# Fitting a minibinder to a DUF2200 domain-containing protein

This site on the DUF2200 domain-containing protein poses a mixed chemical problem. Its helices and loops present many lysines and arginines, a pair of aspartates and several nonpolar side chains. A binder has to cover the greasy surfaces without stranding charged groups away from water or a partner.

Target sequence: MTHRILTTTWGTIHPMYAAKVERKGQPIEHLDRVITWLTGYSETDLARVREDGATMEDFFAQAPALNPNRELITGSICGVKVQEVEDPTMRLIRQLDKLVDEVAKGRPMEKVLRST

Starting binder, 93 residues: SREERIVERILEEFEEDIRRRGEEELTEDEIRYARALLRVAVRYLKEEFSERRLRRLAVRMLRRLYERGLMAGPASDEEDMEVRVEELKRELQ

Folding the sequences together gives this model.
Amino acid sequence: MTHRILTTTWGTIHPMYAAKVERKGQPIEHLDRVITWLTGYSETDLARVREDGATMEDFFAQAPALNPNRELITGSICGVKVQEVEDPTMRLIRQLDKLVDEVAKGRPMEKVLRST
Amino acid sequence: SREERIVERILEEFEEDIRRRGEEELTEDEIRYARALLRVAVRYLKEEFSERRLRRLAVRMLRRLYERGLMAGPASDEEDMEVRVEELKRELQ
Repeated sequence: MTHRILTTTWGTIHPMYAAKVERKGQPIEHLDRVITWLTGYSETDLARVREDGATMEDFFAQAPALNPNRELITGSICGVKVQEVEDPTMRLIRQLDKLVDEVAKGRPMEKVLRST
Repeated sequence: SREERIVERILEEFEEDIRRRGEEELTEDEIRYARALLRVAVRYLKEEFSERRLRRLAVRMLRRLYERGLMAGPASDEEDMEVRVEELKRELQ
């Protein structure tokens, strides 16, 4: 089964996240912090991947350092329990979805960025 | 409910259109997303459009999302869906 969103570009998806965060009146810097926390991409790398046509699959496959604490992300987003998503790349997408939702809702960043 | 029947009719029409064109069928995630979008579209547009026009517009919204690879995300709550429906409505008019 093919997940069509995996072939959609990060350059298409990122503006949608940015718009959500801005619409909710939260600092756009918090979105950047979430993405860096999850993926290890630097600010320079994020600027590049938004323009280079990387798919969502490429984006996560090329992540410099996926955060192991991402497995602490639980709960539902849009009727789907994040921890129950089987496909590893789809799980990363839903993990990011959950983090962005928490940012948009104004959750304190020290709680959004899971720690042990 | 009447809204649920309209939602399912629209989804059925779109899935048939996909089959007719020989395109890849919707995944479970995409069907879930499509239903969520359609519930919002039906609720928010029923006062502005006849049922026939609403159904036609909604199928075009799904077609646009399908072509863009956005049928399963990013995951969206009801407010996000409202914004997306309004954006698609503007694009298609």

All structures and binding outcomes here are computed, and only experiments could confirm them. Each round modifies the template, meaning the best design so far. Target residues are always labelled as such; the others belong to the binder.

## Round 1: E25Y and E30D

E25Y with E30D ranks lower than the starting template. In a loop, E25 makes a backbone hydrogen bond to target R4, whereas Y25 rests against target M1. In helix 2, E30 lies along target R4 and forms a salt bridge with it, but the shorter D30 hardly reaches it. A looser hold on this arginine may explain the drop, despite new backbone hydrogen bonds elsewhere, though neither change is tested alone.

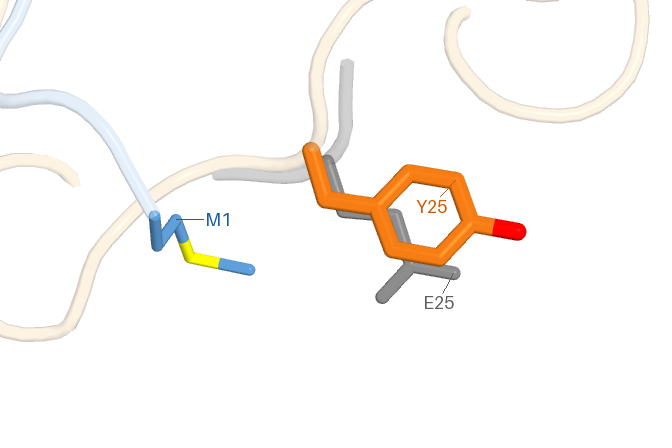
E25Y beside target M1, with the old side chain gray, the new one orange and the target residue blue. The close-ups each come from a single predicted structure, whose polar contacts are dashed; a bond that most other predictions lack is treated as absent in the text.

## Round 2: E79D

E79D leaves the ranking about level. Either acid at this helix 4 position forms a salt bridge with target K24, so the flexible lysine probably accommodates the shorter side chain. The template keeps E79.

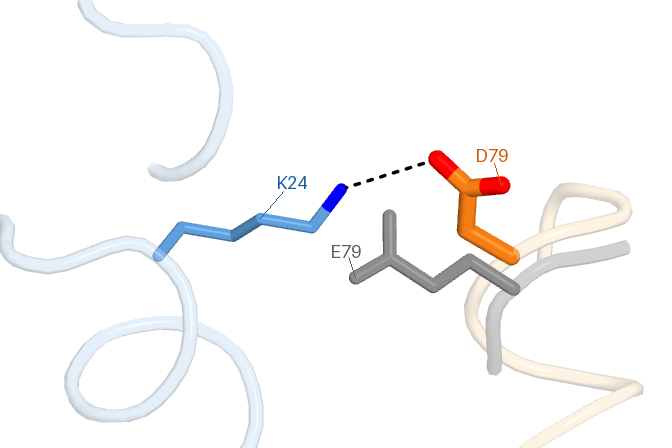
E79D with target K24.

## Round 3: R68T

With R68T, the design ranks much as before. Arginine and threonine both only graze target T8 from helix 3, leaving little interaction to gain or lose. The change is not kept.

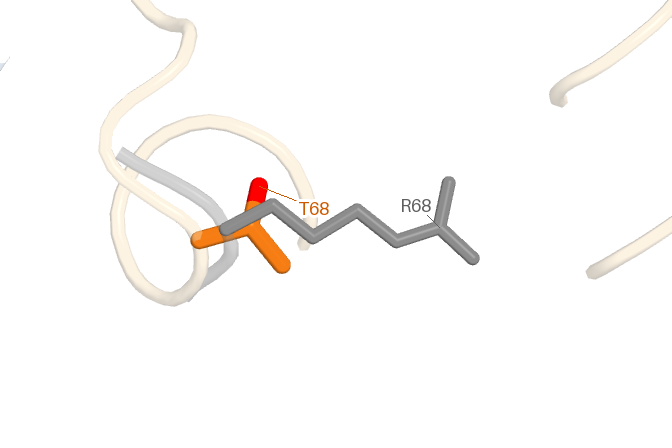
R68T, with no target residue near enough to draw.

## Round 4: E30N and S76T

Combining E30N and S76T sends the design far lower. In the template, E30 pairs with target R4, and loop residue S76 brushes target C78. The variant has no reliably predicted binding arrangement, so its contacts cannot be read. Neutral asparagine cannot preserve a salt bridge, which is one plausible cause, but the branched threonine could also disturb its loop.

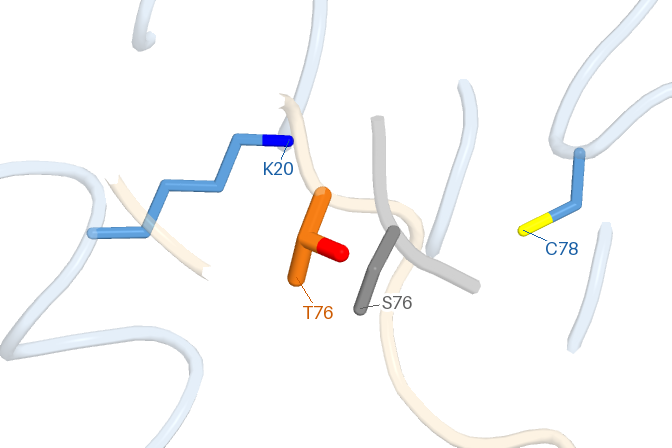
S76T near target K20 and C78.

## Round 5: A75P

A75P ranks lower. The loop alanine sits against target I77 and D97, and its backbone hydrogen-bonds to that aspartate. Proline keeps both neighbours and adds target C78, but the hydrogen bond disappears. Proline has no backbone NH to donate, and the added packing apparently fails to compensate.

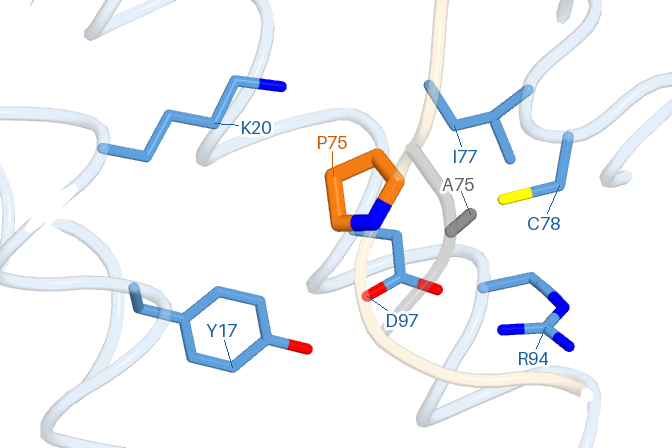
A75P among target Y17, K20, I77, C78, R94 and D97.

## Round 6: D29E

D29E makes no real difference to the ranking. From helix 2, D29 only skims target H3, M90 and R94, while the longer glutamate forms a salt bridge with that arginine. The cost of taking water away from the charges may offset their attraction. The starting design remains the template.

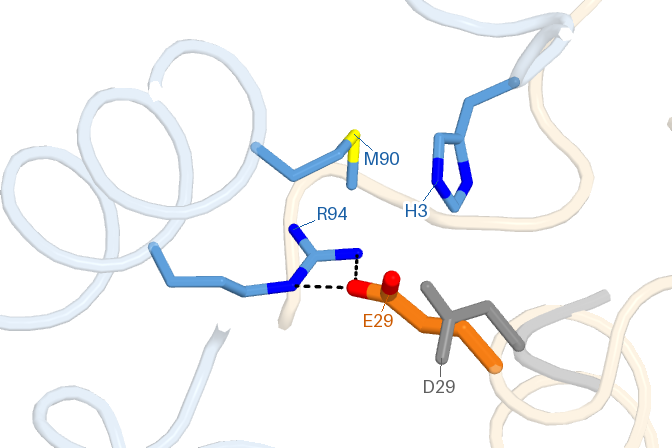
D29E with target H3, M90 and R94.

## Round 7: T27P and D29M

Together, T27P and D29M rank higher and become the new template. Loop residue T27 contacts target M1, and P27 extends that contact to target H3. M29 replaces a scarcely engaged acid with a flexible nonpolar chain that nestles against target H3, V85 and M90.

Nearby polar contacts also shift. E24 and E30 gain hydrogen bonds to the backbone of target T2 and R4, respectively, while target R4 loses its salt bridge with E24 and its hydrogen bond with the E25 backbone. A stiffer loop and better nonpolar coverage could both contribute, and this round cannot separate them.

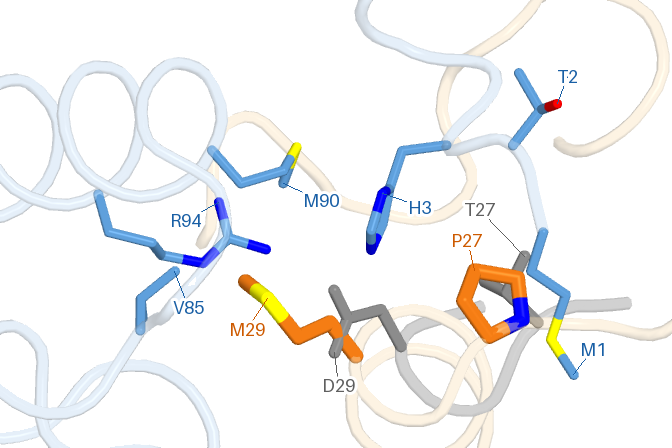
D29M and T27P with target M1, T2, H3, V85, M90 and R94.

## Round 8: R84L

R84L moves the design higher and joins P27 and M29 in the template. R84, in helix 4, has only a glancing contact with target M16, and leucine makes no lasting contact with the target.

Elsewhere, A36 now meets target C78, and S76 hydrogen-bonds to target K20 and leans on target I77. A75 gives up its packing against target I77 and D97. The effect may be indirect, since the contacts at position 84 do not explain it.

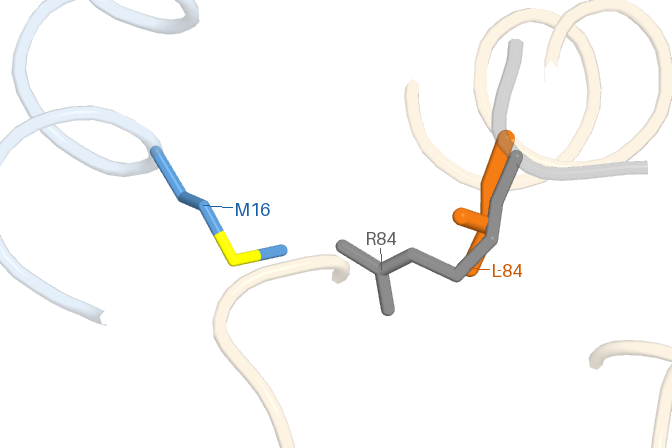
R84L near target M16.

## Round 9: P27M

P27M ranks far lower than the template. Methionine retains proline's contacts with target M1 and H3 and adds target T2. However, E24 loses its hydrogen bonds to target T2, and A36 parts from target C78. This suggests that proline's ring holds the loop in a useful shape, which extra side-chain contact cannot replace.

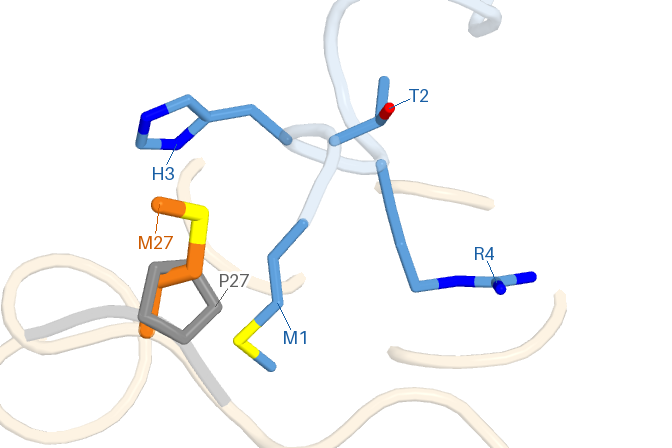
P27M beside target M1, T2, H3 and R4.

## Round 10: E24L and A72H

The pair E24L and A72H comes out far lower. Leucine touches target T2 but cannot make glutamate's side-chain hydrogen bonds to it. At loop position 72, where alanine has only faint contacts, histidine presses against target H3, I5, M90 and R94.

Although some polar contacts appear elsewhere, R32 and A36 lose their packing against target V80 and C78, and D77 loses its salt bridge with target K105. Missing hydrogen bonds, displacement by the bulkier histidine, or both could be responsible.

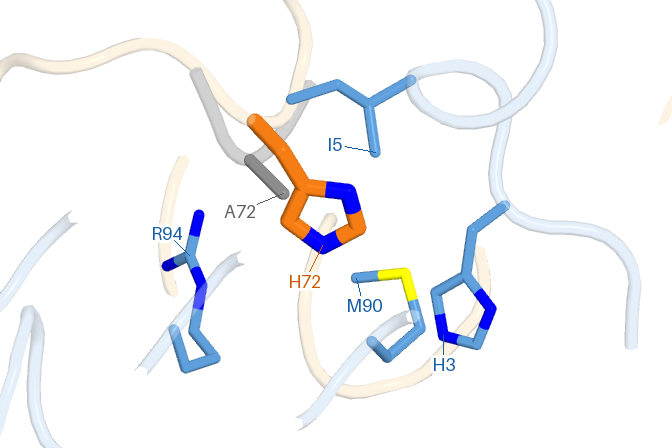
A72H among target H3, I5, M90 and R94.

## Round 11: L70M and M81R

With L70M and M81R, the ranking is far lower. Loop residue L70 lies against target M16, and methionine also reaches target I13. Position 81 in helix 4 stays marginal to target C78 with either residue. Meanwhile, Y33 and A36 lose their packing against target C78, as M29 does against target V80. Weaker contact between helix 2 and this target loop may explain the result, but which change causes it is unresolved.

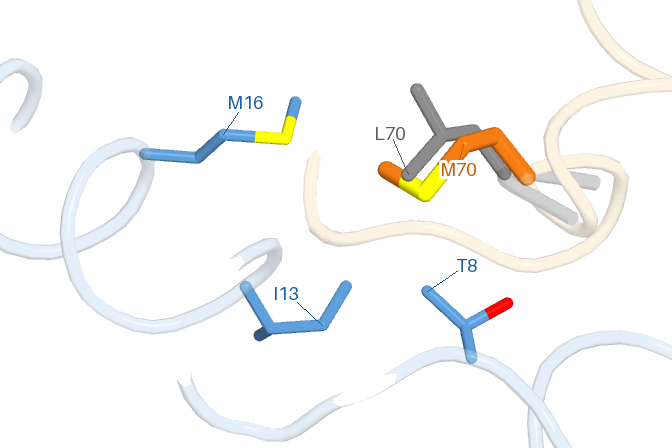
L70M with target T8, I13 and M16.

## Round 12: P27Q

P27Q places far lower. Like proline, glutamine contacts target M1 and H3. Yet the hydrogen bonds from E24 to target T2 and from E30 to the backbone of target R4 vanish, although E24 regains its salt bridge with that arginine. As with methionine, the cost seems to lie in how neighbouring residues are positioned.

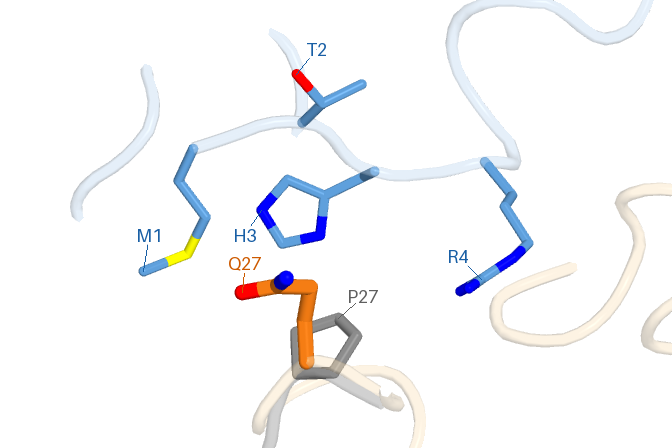
P27Q beside target M1, T2, H3 and R4.

## Round 13: R32A

R32A ranks on a par with the template. From helix 2, arginine hydrogen-bonds to the backbone of target G79 and covers target V80. Alanine only skirts target C78 and V80, and M29 also loses its packing against that valine. These contacts appear dispensable here, though the template retains R32.

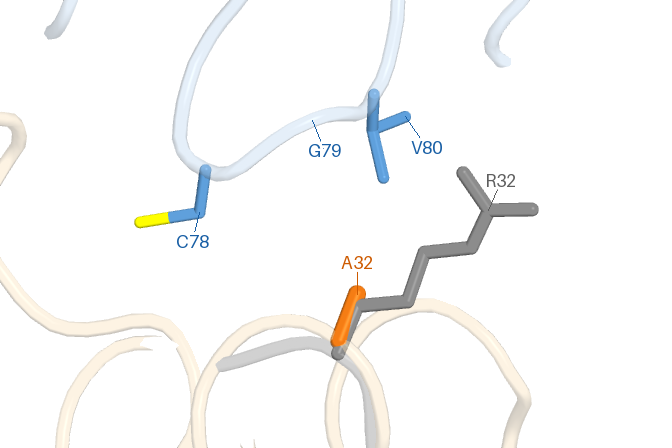
R32A with target C78, G79 and V80.

## Round 14: P27W

P27W drops the design far lower. Proline fits against target M1 and H3, but the tryptophan variant yields no trustworthy model of the complex. Its bulk may be an added problem, although loss of proline's backbone restraint is an explanation that also covers methionine and glutamine.

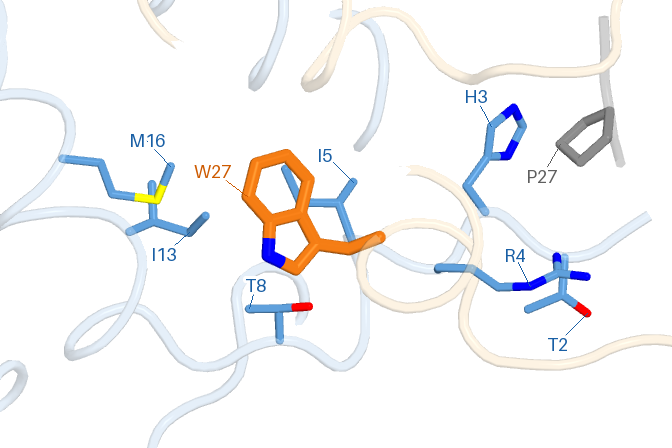
P27W laid onto the earlier design's pose, with target T2, H3, R4, I5, T8, I13 and M16.

## Round 15: E25Q

After E25Q, the ranking is essentially unchanged. In this template, E25 only brushes target M1 and R4, while glutamine settles against the methionine. The negative charge seems unnecessary, but removing it brings no clear benefit, so E25 stays.

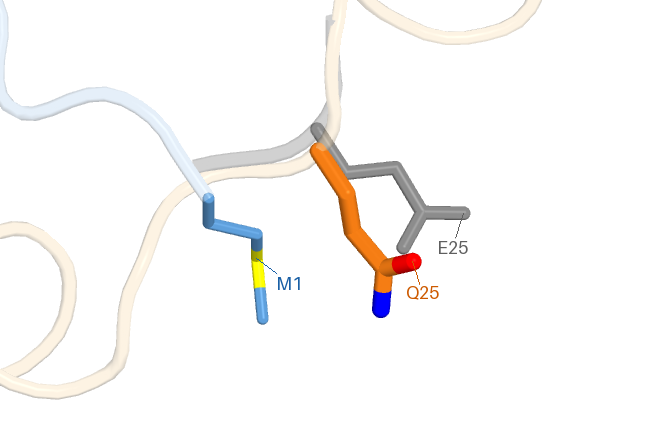
E25Q beside target M1.

## Round 16: S76A

S76A ranks lower. Serine hydrogen-bonds to target K20 and D101 while resting on target I77. Alanine contacts target I77 and D101 and forms a backbone-to-backbone hydrogen bond with target C78, but it has no hydroxyl to link the charged pair. That loss probably matters, along with lost packing between R32, A36 and P74 and target V80, C78 and I13, respectively.

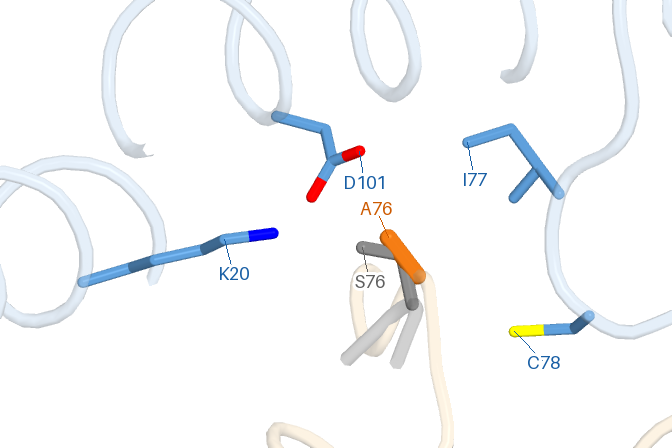
S76A with target K20, I77, C78 and D101.

## The final design and what the target wants

The best design is the round 8 template, carrying T27P, D29M and R84L. It ranks far higher than the start, and its interface is predicted with confidence.

Final sequence: SREERIVERILEEFEEDIRRRGEEELPEMEIRYARALLRVAVRYLKEEFSERRLRRLAVRMLRRLYERGLMAGPASDEEDMEVLVEELKRELQ

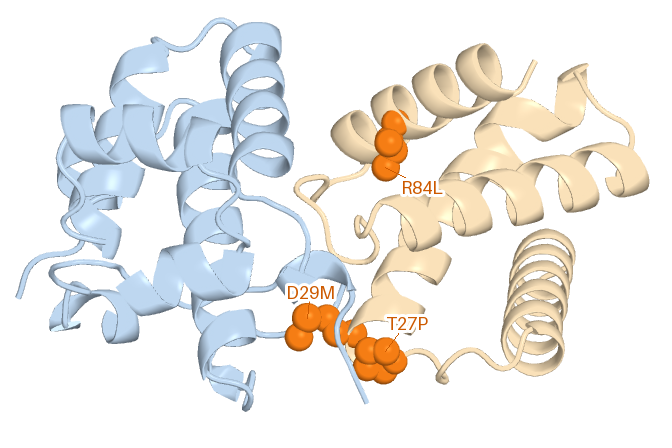
The whole final complex, with the target pale blue, the binder pale orange and side chains that differ from the start as orange spheres.

At the target's N-terminus, the predictions favor proline at binder position 27, flanked by glutamates at 24 and 30 that hydrogen-bond to target T2 and R4. Nonpolar M29 covers target V80, V85, M90 and R94, while Y33 and A36 meet target C78. Support for E24, M29 and E30 comes only from paired changes.

Further along, the predictions favor a backbone NH at 75, a small hydroxyl side chain at 76 and, for unclear reasons, leucine over arginine at 84. In the model, nonpolar L70 and P74 cover the patch around target M16, and acids at 77, 79 and 80 pair with target K105, K24, K20 and R23. Positions 25, 32, 68 and 79 tolerate the single changes tried.

The predictions argue against replacing P27, removing the hydroxyl at 76 or putting proline at 75. More broadly, they disfavor extra packing that comes at the expense of hydrogen bonds to target T2 or contact with target C78.